# Substitutions in a minibinder against Bacillus globin

The target is a globin from Bacillus, possibly a single domain of it.

Target sequence: MNVTINITSSKEEQQKVAVPIEVYQAFERLKRSWSSLMPKEELNFLFLNIQLIGDFGDALTLKRFSRDNPTQYAAALAHGWKPQEDVQLAANVKNFLKQWLEDHGASDDPEAQREFANKVTLYMMGHFAKQK

Starting binder sequence: SEEEVEEEEERYEKILKNLKKYKEIVKKRMRSLQKFHGVDDEGLEREVESHFDALMAFVEGKLERVRRR

Backbone model:
Amino acid sequence: MNVTINITSSKEEQQKVAVPIEVYQAFERLKRSWSSLMPKEELNFLFLNIQLIGDFGDALTLKRFSRDNPTQYAAALAHGWKPQEDVQLAANVKNFLKQWLEDHGASDDPEAQREFANKVTLYMMGHFAKQK
Amino acid sequence: SEEEVEEEEERYEKILKNLKKYKEIVKKRMRSLQKFHGVDDEGLEREVESHFDALMAFVEGKLERVRRR
């Protein structure tokens, strides 16, 4: 029997497409600036037709990504986007957590709990320090 | 053996309690770091929480099986 894990996280978040951080940032900056100038329907039209947009900064980033990764780009437009680096951080925390539970899972030792918190904090500090 | 079942049940109960505690610690640390860096990344928070929730559900399933025996 397959154990179906009942994840309480949003299905929307699980369906979001992981993209490189520079692509994520281009999406977010263009969405922010274009949302102030046009309704959502026109915003969606511009993203769908990114190849028709001029070769400026963030638009060029998306043009290159969509050319090289057309299926992933289309999926990102349909389901939303998230930074690939966030997915990797979450996976690293998950793997650390699994190992920690195997080694110390039933422990009541306050030092073990403090060590866990400190190691996870270190992972997160590294992640956020690399983001601009 | 009855003693082995009780020990296994107690172990899973402790693991589940620790998972809940660790989840809260990580949530608080992540929010503090995001505030410090001026970041608002609710997607990252949900992704990390989903891994805790999946593990807790797995342990709850194991605990339920032990309690039935």

All structures here are computed, and every outcome reflects a prediction about the interface rather than a measured affinity.

## Candidate 1: aspartate 53 to serine

Serine at binder position 53 improves predicted binding, and this candidate becomes the incumbent, the design that subsequent substitutions build on. Neither side chain at this second-helix position contacts the target steadily. The binder's Tyr22 gains packing against target Leu97 and Leu101, but the contacts do not show how serine would bring that about.

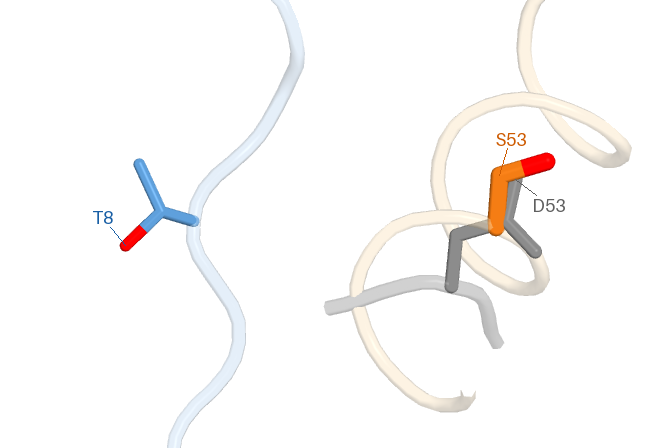
Aspartate 53 to serine near target Thr8, with the old side chain gray, the new one orange and the target blue. Each close-up shows one of several predicted models, with close polar atoms joined by dashes; a bond that most other predictions lack is treated as absent in the text.

## Candidate 2: arginine 11 to isoleucine, isoleucine 15 to leucine, glutamine 34 to asparagine, glutamate 47 to alanine

With these four substitutions the design ranks far lower, and the model cannot place it reliably. In the incumbent, Arg11 grazes target Ala106, Ile15 lies against Gly105 and Ala106, Gln34 meets Phe128, and Glu47 forms a salt bridge with Lys82. Losing that charge pair may hurt, but its effect is not isolated.

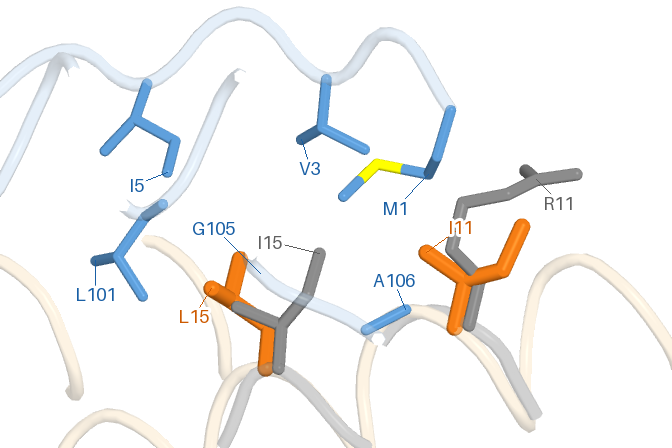
Isoleucine 15 to leucine and arginine 11 to isoleucine, overlaid on the incumbent's pose near target Leu101, Gly105 and Ala106.

## Candidate 3: glycine 43 to alanine

Alanine at 43 is superior by the score and is kept. Glycine makes no lasting target contact from this spot early in the second helix, whereas the new methyl group rests on target Pro83. Alanine also favors helix formation, so it may help in both ways.

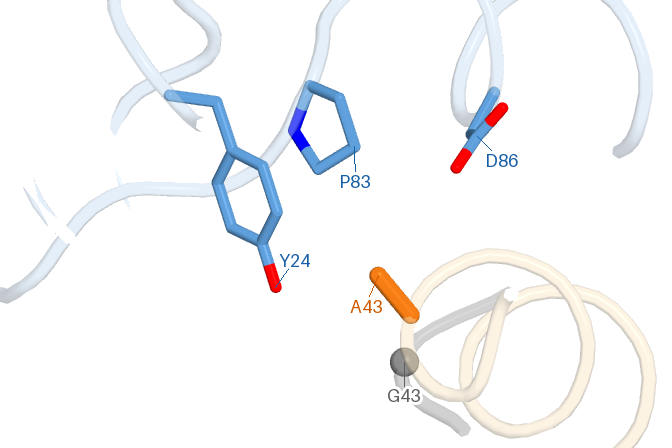
Glycine 43 to alanine, with target Tyr24, Pro83 and Asp86.

## Candidate 4: isoleucine 25 to leucine

Leucine at 25 greatly reduces predicted binding and is dropped. From the first helix, Ile25 touches target Phe116 and Ala117, while leucine reaches only Ala117. Moving the side chain's branch may spoil the fit, although so small a contact change hardly explains so large a loss.

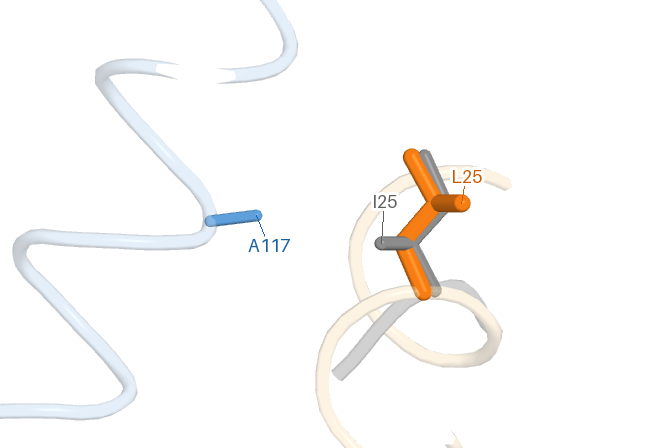
Isoleucine 25 to leucine beside target Ala117, with the incumbent overlaid on the new pose.

## Candidate 5: leucine 44 to lysine, glutamate 47 to asparagine, valine 48 to aspartate, leucine 55 to tyrosine

This candidate is far less likely to bind, by the model, and has no dependable pose. The incumbent's second helix sets Leu44 against target Asp86 and Leu89, Val48 against Ala90, and Leu55 against Leu97. Putting charges into this largely nonpolar strip is plausibly costly, as is removing Glu47's salt bridge to target Lys82.

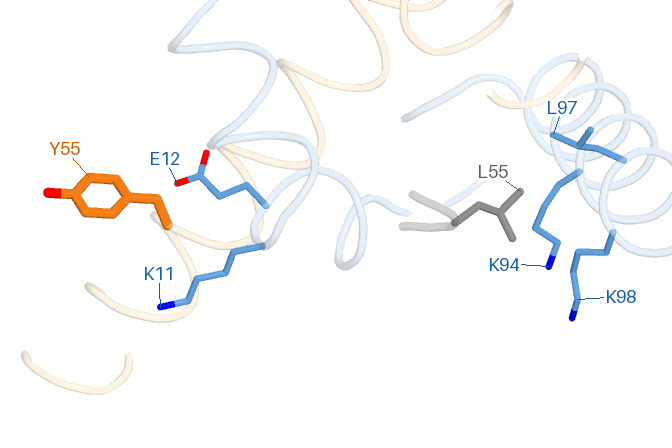
Leucine 55 to tyrosine, overlaid on the incumbent's pose near target Lys94, Leu97 and Lys98.

## Candidate 6: histidine 51 to asparagine

Asparagine at 51 ranks lower, so the incumbent stands. His51 covers target Ala90, Ala91 and Lys94, but with asparagine the binder shifts, leaving this residue skimming Tyr123 and Met124. The binder's Tyr22 also loses its hydrogen bond to target Trp100. In this sequence, the histidine ring may help hold the helices in register.

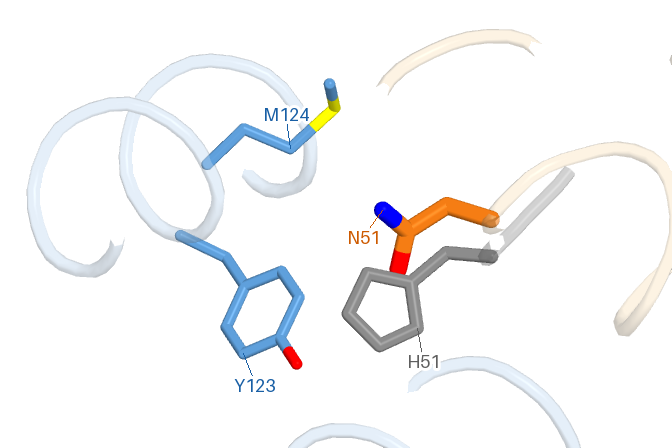
Histidine 51 to asparagine near target Tyr123 and Met124, with the incumbent overlaid on the new pose.

## Candidate 7: isoleucine 15 to arginine

Arginine at 15 is far inferior by the score and is not kept. Ile15 sits against the target loop at Gly105 and Ala106. The long, charged replacement seems poorly accommodated in this background, but without a trustworthy pose the reason is uncertain.

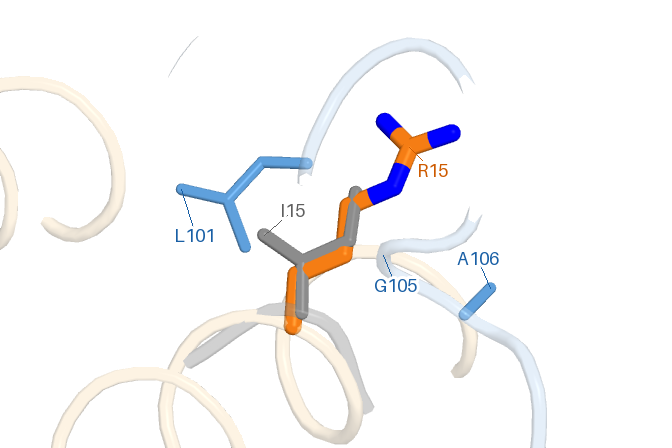
Isoleucine 15 to arginine, overlaid on the incumbent's pose near target Leu101, Gly105 and Ala106.

## Candidate 8: valine 48 to methionine

Methionine at 48 reduces predicted binding, and the incumbent stays. Val48 rests on target Ala90, whereas methionine only brushes Met124 in a displaced pose. The binder's Leu19 and Tyr22 both leave target Leu97, suggesting that this sequence takes the longer side chain at the expense of packing elsewhere.

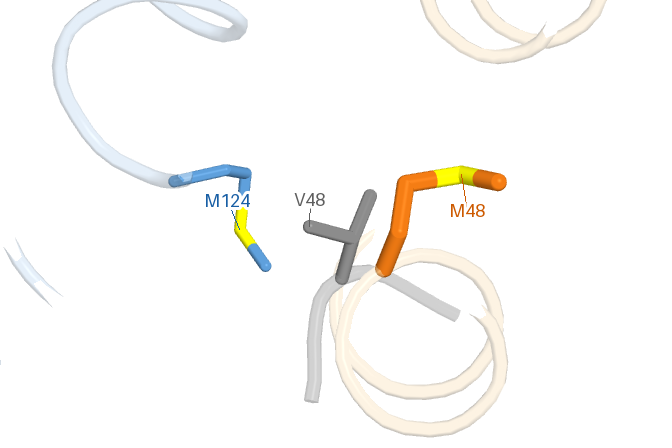
Valine 48 to methionine near target Met124, with the incumbent overlaid on the new pose.

## Candidate 9: tyrosine 22 to leucine

Leucine at 22 leaves predicted binding essentially unchanged, and the incumbent keeps tyrosine. Leucine still meets target Trp100, Gln113 and Phe116, but gives up Leu97, Leu101 and the hydrogen bond to Trp100. The binder's Asn18 may compensate, as it now touches target Trp100 and hydrogen-bonds to Gln113.

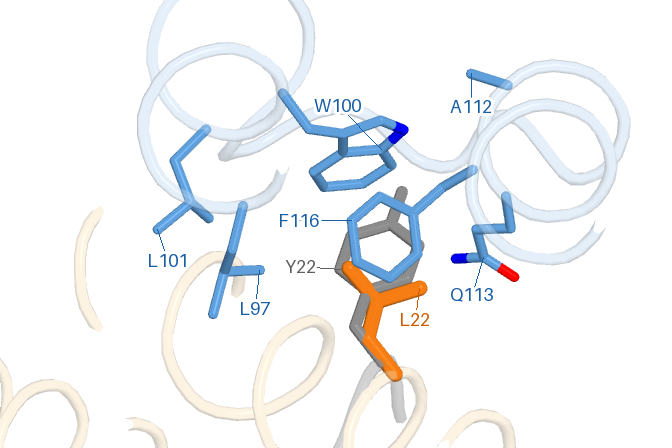
Tyrosine 22 to leucine among target Leu97, Trp100, Leu101, Gln113 and Phe116.

## Candidate 10: lysine 14 to methionine, tyrosine 22 to leucine, histidine 37 to asparagine, histidine 51 to asparagine

Together these substitutions rank higher, and all four are carried forward. Where Lys14 touches only target Ala106, Met14 extends along the loop to Ser107 and Asp108. Leu22 retains most of tyrosine's packing, this time including target Leu97. Asn37 stays on target Phe128 and adds a backbone hydrogen bond to Lys132, while Asn51 keeps target Lys94 and hydrogen-bonds to the backbone of Ala90.

Alone, Leu22 is neutral and Asn51 unfavorable, so the other substitutions presumably offset or alter their effects. None can be credited individually.

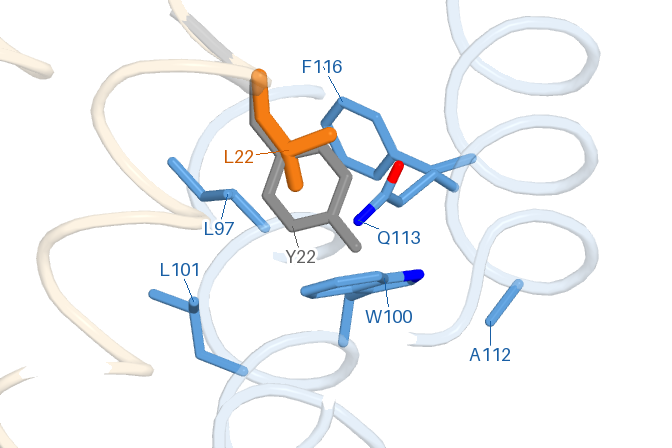
Tyrosine 22 to leucine, with target Leu97, Trp100, Gln113 and Phe116.

## Candidate 11: isoleucine 15 to arginine, glutamine 34 to methionine, aspartate 41 to serine, valine 48 to methionine

By the model this combination is more likely to bind, and it becomes the incumbent. Arg15 preserves isoleucine's backbone hydrogen bond with target Gly105, lies along Leu101 and Ala106, and hydrogen-bonds to the backbone of Leu101 and Glu102. Arginine is well suited to the exposed carbonyls at such a helix end.

In the binder's loop, Ser41 hydrogen-bonds to target Asp86, where Asp41 sets one negative charge beside another. Met34 keeps the contact with target Phe128, and Met48 reaches beyond Ala90 to Val93. Arg15 and Met48 each lose when tried alone on an earlier incumbent, so their value appears to depend on context. Relieving the repulsion may help them settle, though no candidate tests that separately.

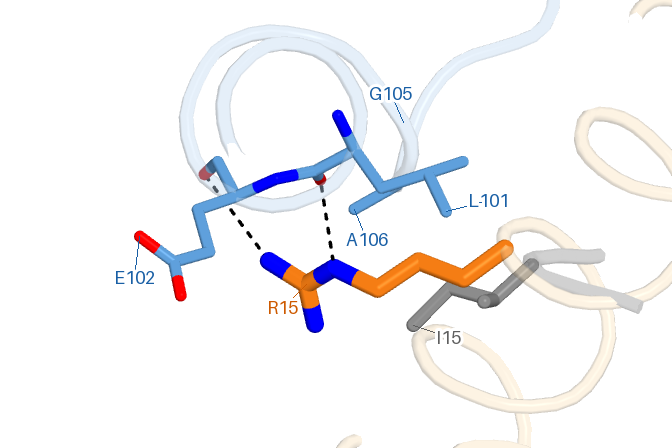
Isoleucine 15 to arginine, with target Leu101, Glu102, Gly105 and Ala106.

## Candidate 12: arginine 15 to glutamine, leucine 19 to arginine, isoleucine 25 to threonine, leucine 55 to methionine

Predicted binding is sharply reduced with this set, and no reliable complex emerges. The incumbent's Leu19 lies on target Leu97 and Leu101, a nonpolar patch that probably resists arginine. Losing Arg15's side-chain hydrogen bonds could also matter, as could disturbing Leu55 beside target Leu97 or Ile25 near Ala117.

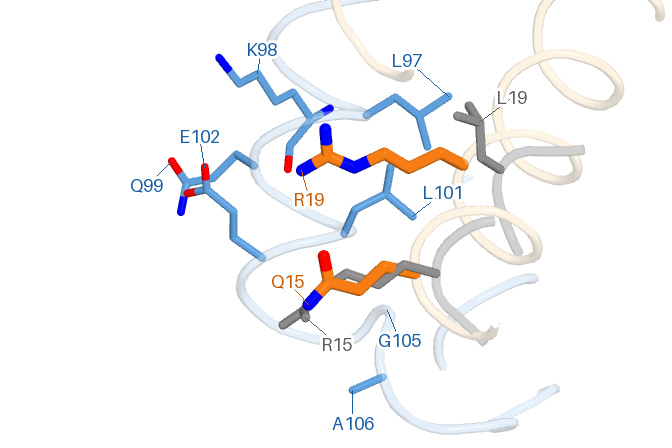
Arginine 15 to glutamine and leucine 19 to arginine, overlaid on the incumbent's pose near target Leu97, Leu101, Glu102 and Gly105.

## Candidate 13: glutamate 42 to lysine

Lysine at 42 ranks about level with the incumbent and is not adopted. Neither residue engages the target steadily from the start of the second helix, which probably explains why reversing the charge matters so little.

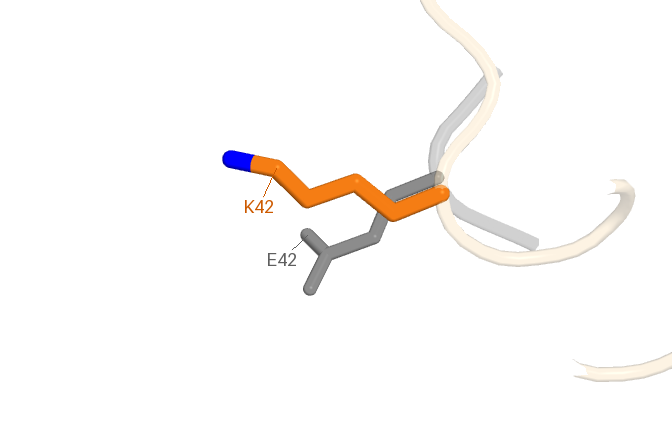
Glutamate 42 to lysine, with no target residue near enough to draw.

## Candidate 14: arginine 29 to asparagine, asparagine 37 to glutamine, leucine 44 to lysine, asparagine 51 to glutamine

This group is far inferior by the score, and its placement is uncertain. The incumbent's Arg29 hydrogen-bonds to target Asn118, Thr121 and the backbone of Ala117, a spread that asparagine is probably too short to cover. Lysine also puts a charge where Leu44 meets target Leu89 and Phe128. Either could hurt, and the two glutamines cannot be excluded.

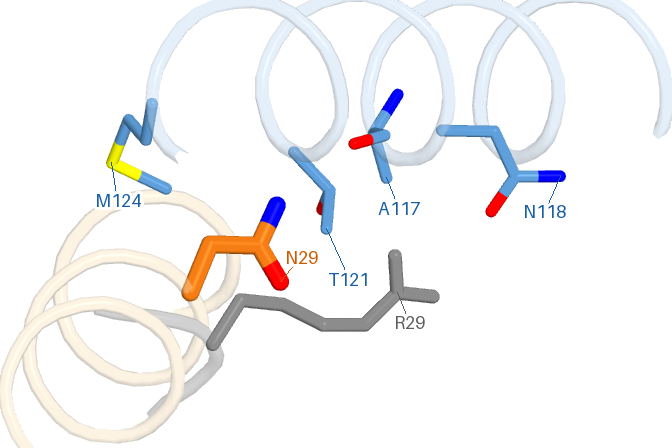
Arginine 29 to asparagine, overlaid on the incumbent's pose near target Ala117, Asn118 and Thr121.

## Candidate 15: valine 26 to tyrosine, arginine 29 to tyrosine, asparagine 51 to methionine, leucine 55 to aspartate

These substitutions make the design much less likely to bind, by the model, which finds no convincing pose. Tyrosine may crowd the place where Val26 meets target Val120 and Met124. Arg29's hydrogen-bonding group is also gone, and aspartate brings a charge toward target Leu97. Their separate costs are unknown.

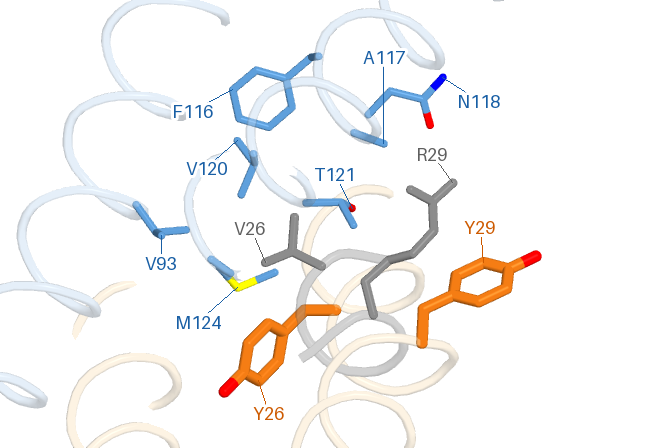
Arginine 29 to tyrosine and valine 26 to tyrosine, overlaid on the incumbent's pose near target Asn118, Val120, Thr121 and Met124.

## Candidate 16: leucine 55 to lysine

Lysine at 55 ranks far lower and yields no credible pose. The incumbent's Leu55 nestles against target Leu97, Lys94 and Lys98. Lysine would weaken the nonpolar contact and bring a positive charge between like charges, a likely reason why one substitution costs so much.

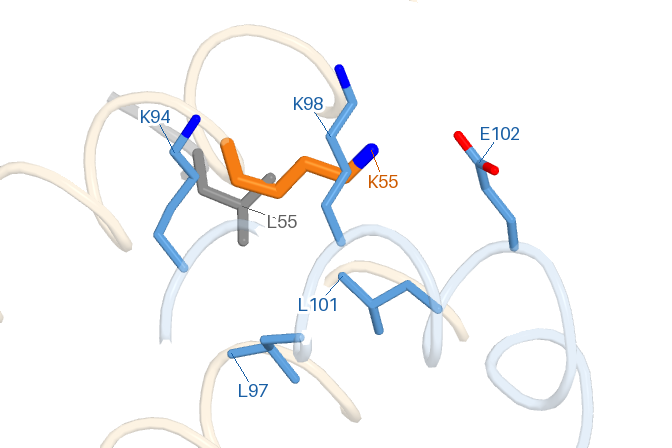
Leucine 55 to lysine, overlaid on the incumbent's pose near target Lys94, Leu97 and Lys98.

## Candidate 17: valine 59 to alanine

Alanine at 59 is about equal by the score, so valine stays. Val59 only grazes target Leu101, and alanine has no persistent contact. Some contacts elsewhere come and go, but this position appears peripheral.

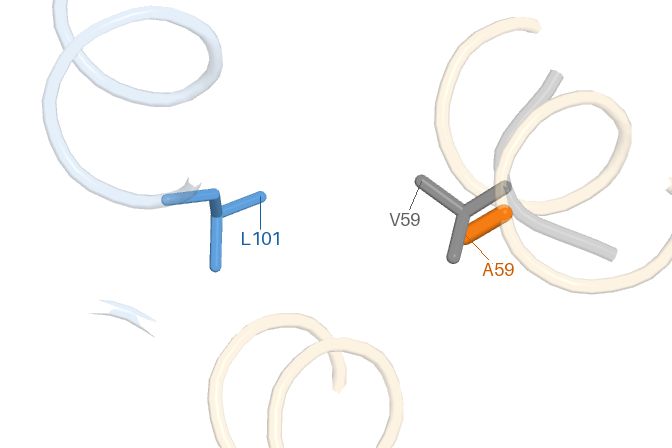
Valine 59 to alanine beside target Leu101.

## Candidate 18: arginine 11 to lysine, asparagine 18 to threonine, arginine 29 to asparagine, asparagine 51 to serine

This combination reduces predicted binding and is set aside. Lys11 and Ser51 keep their predecessors' target neighbors. Thr18 still contacts target Trp100 but lacks Asn18's hydrogen bonds to Gln113 and the backbone of Gly105 and Ser107. Asn29 holds target Thr121 but loses Ala117 and Asn118. The thinner hydrogen bonding is a plausible cause.

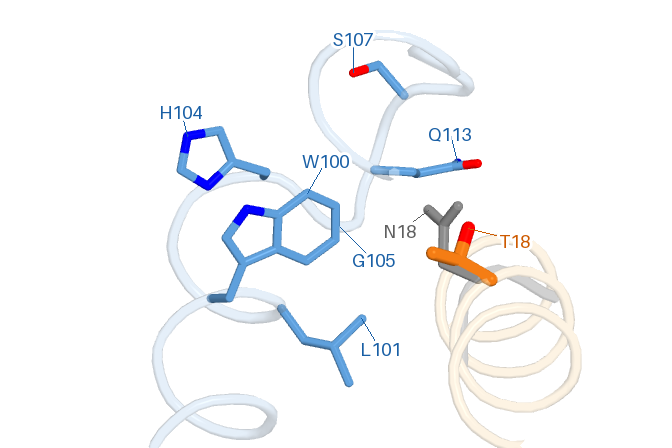
Asparagine 18 to threonine, with target Trp100, Leu101, Gly105, Ser107 and Gln113.

## Candidate 19: methionine 30 to asparagine

Asparagine at 30 ranks lower, and methionine is retained. Both contact target Met124, but a short polar amide is probably a poorer partner for that nonpolar side chain. The binder's Leu55 also loses target Lys94, and its Phe58 loses Lys98.

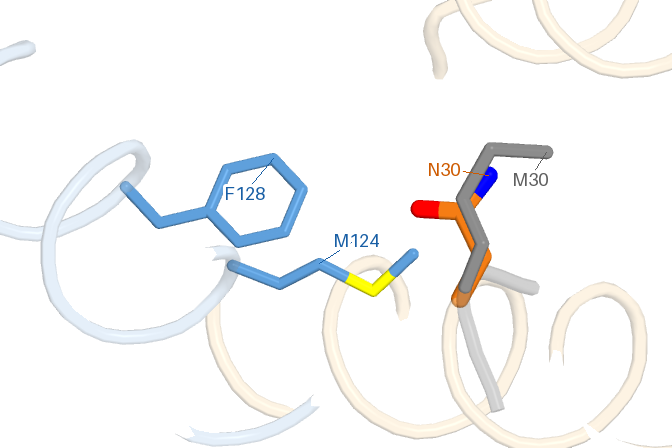
Methionine 30 to asparagine, with target Met124 and Phe128.

## The final design and what the predictions favor

Candidate 11 is the best overall and ranks far above the start. It carries the substitutions of candidates 1, 3, 10 and 11.

Final binder sequence: SEEEVEEEEERYEMRLKNLKKLKEIVKKRMRSLMKFNGVDSEALEREMESNFSALMAFVEGKLERVRRR

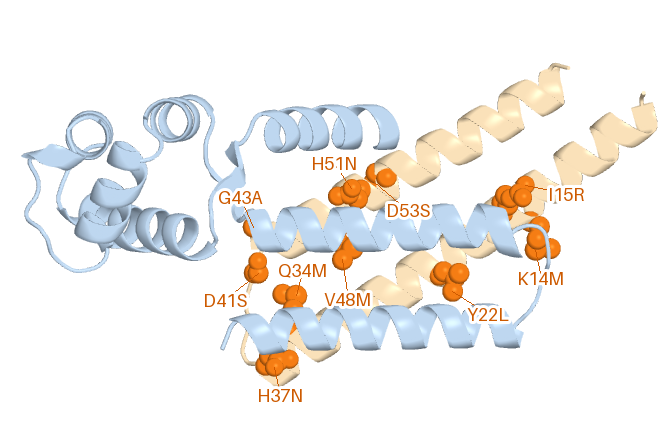
The whole final complex, with the target pale blue, the binder pale orange and side chains that differ from the start as orange spheres.

The predictions favor a nonpolar face spanning both binder helices. Leu19, Leu22, Phe52 and Leu55 surround target Leu97, and either leucine or tyrosine at 22 suits target Trp100 and Phe116. Binder Val26, Met30, Leu33 and Met34 cover the target's patch around Met124 and Phe128. Along the second helix, Ala43 meets target Pro83, and Leu44 and Met48 cover Leu89, Ala90 and Val93.

Around that face, the model favors polar side chains with the right reach: Asn18 to the target's loop backbone, Arg29 to target Asn118 and Thr121, Glu47 to Lys82, and an uncharged Ser41 beside Asp86. The support for these comes from contacts and grouped substitutions.

The predictions disfavor lysine at binder position 55, asparagine at 30 and leucine at 25, each tested alone, and less certainly charges at 19, 44 and 48. The binder's Arg15, Met48 and Asn51 appear in higher-ranked designs only alongside other substitutions, so each needs reassessing in any new sequence.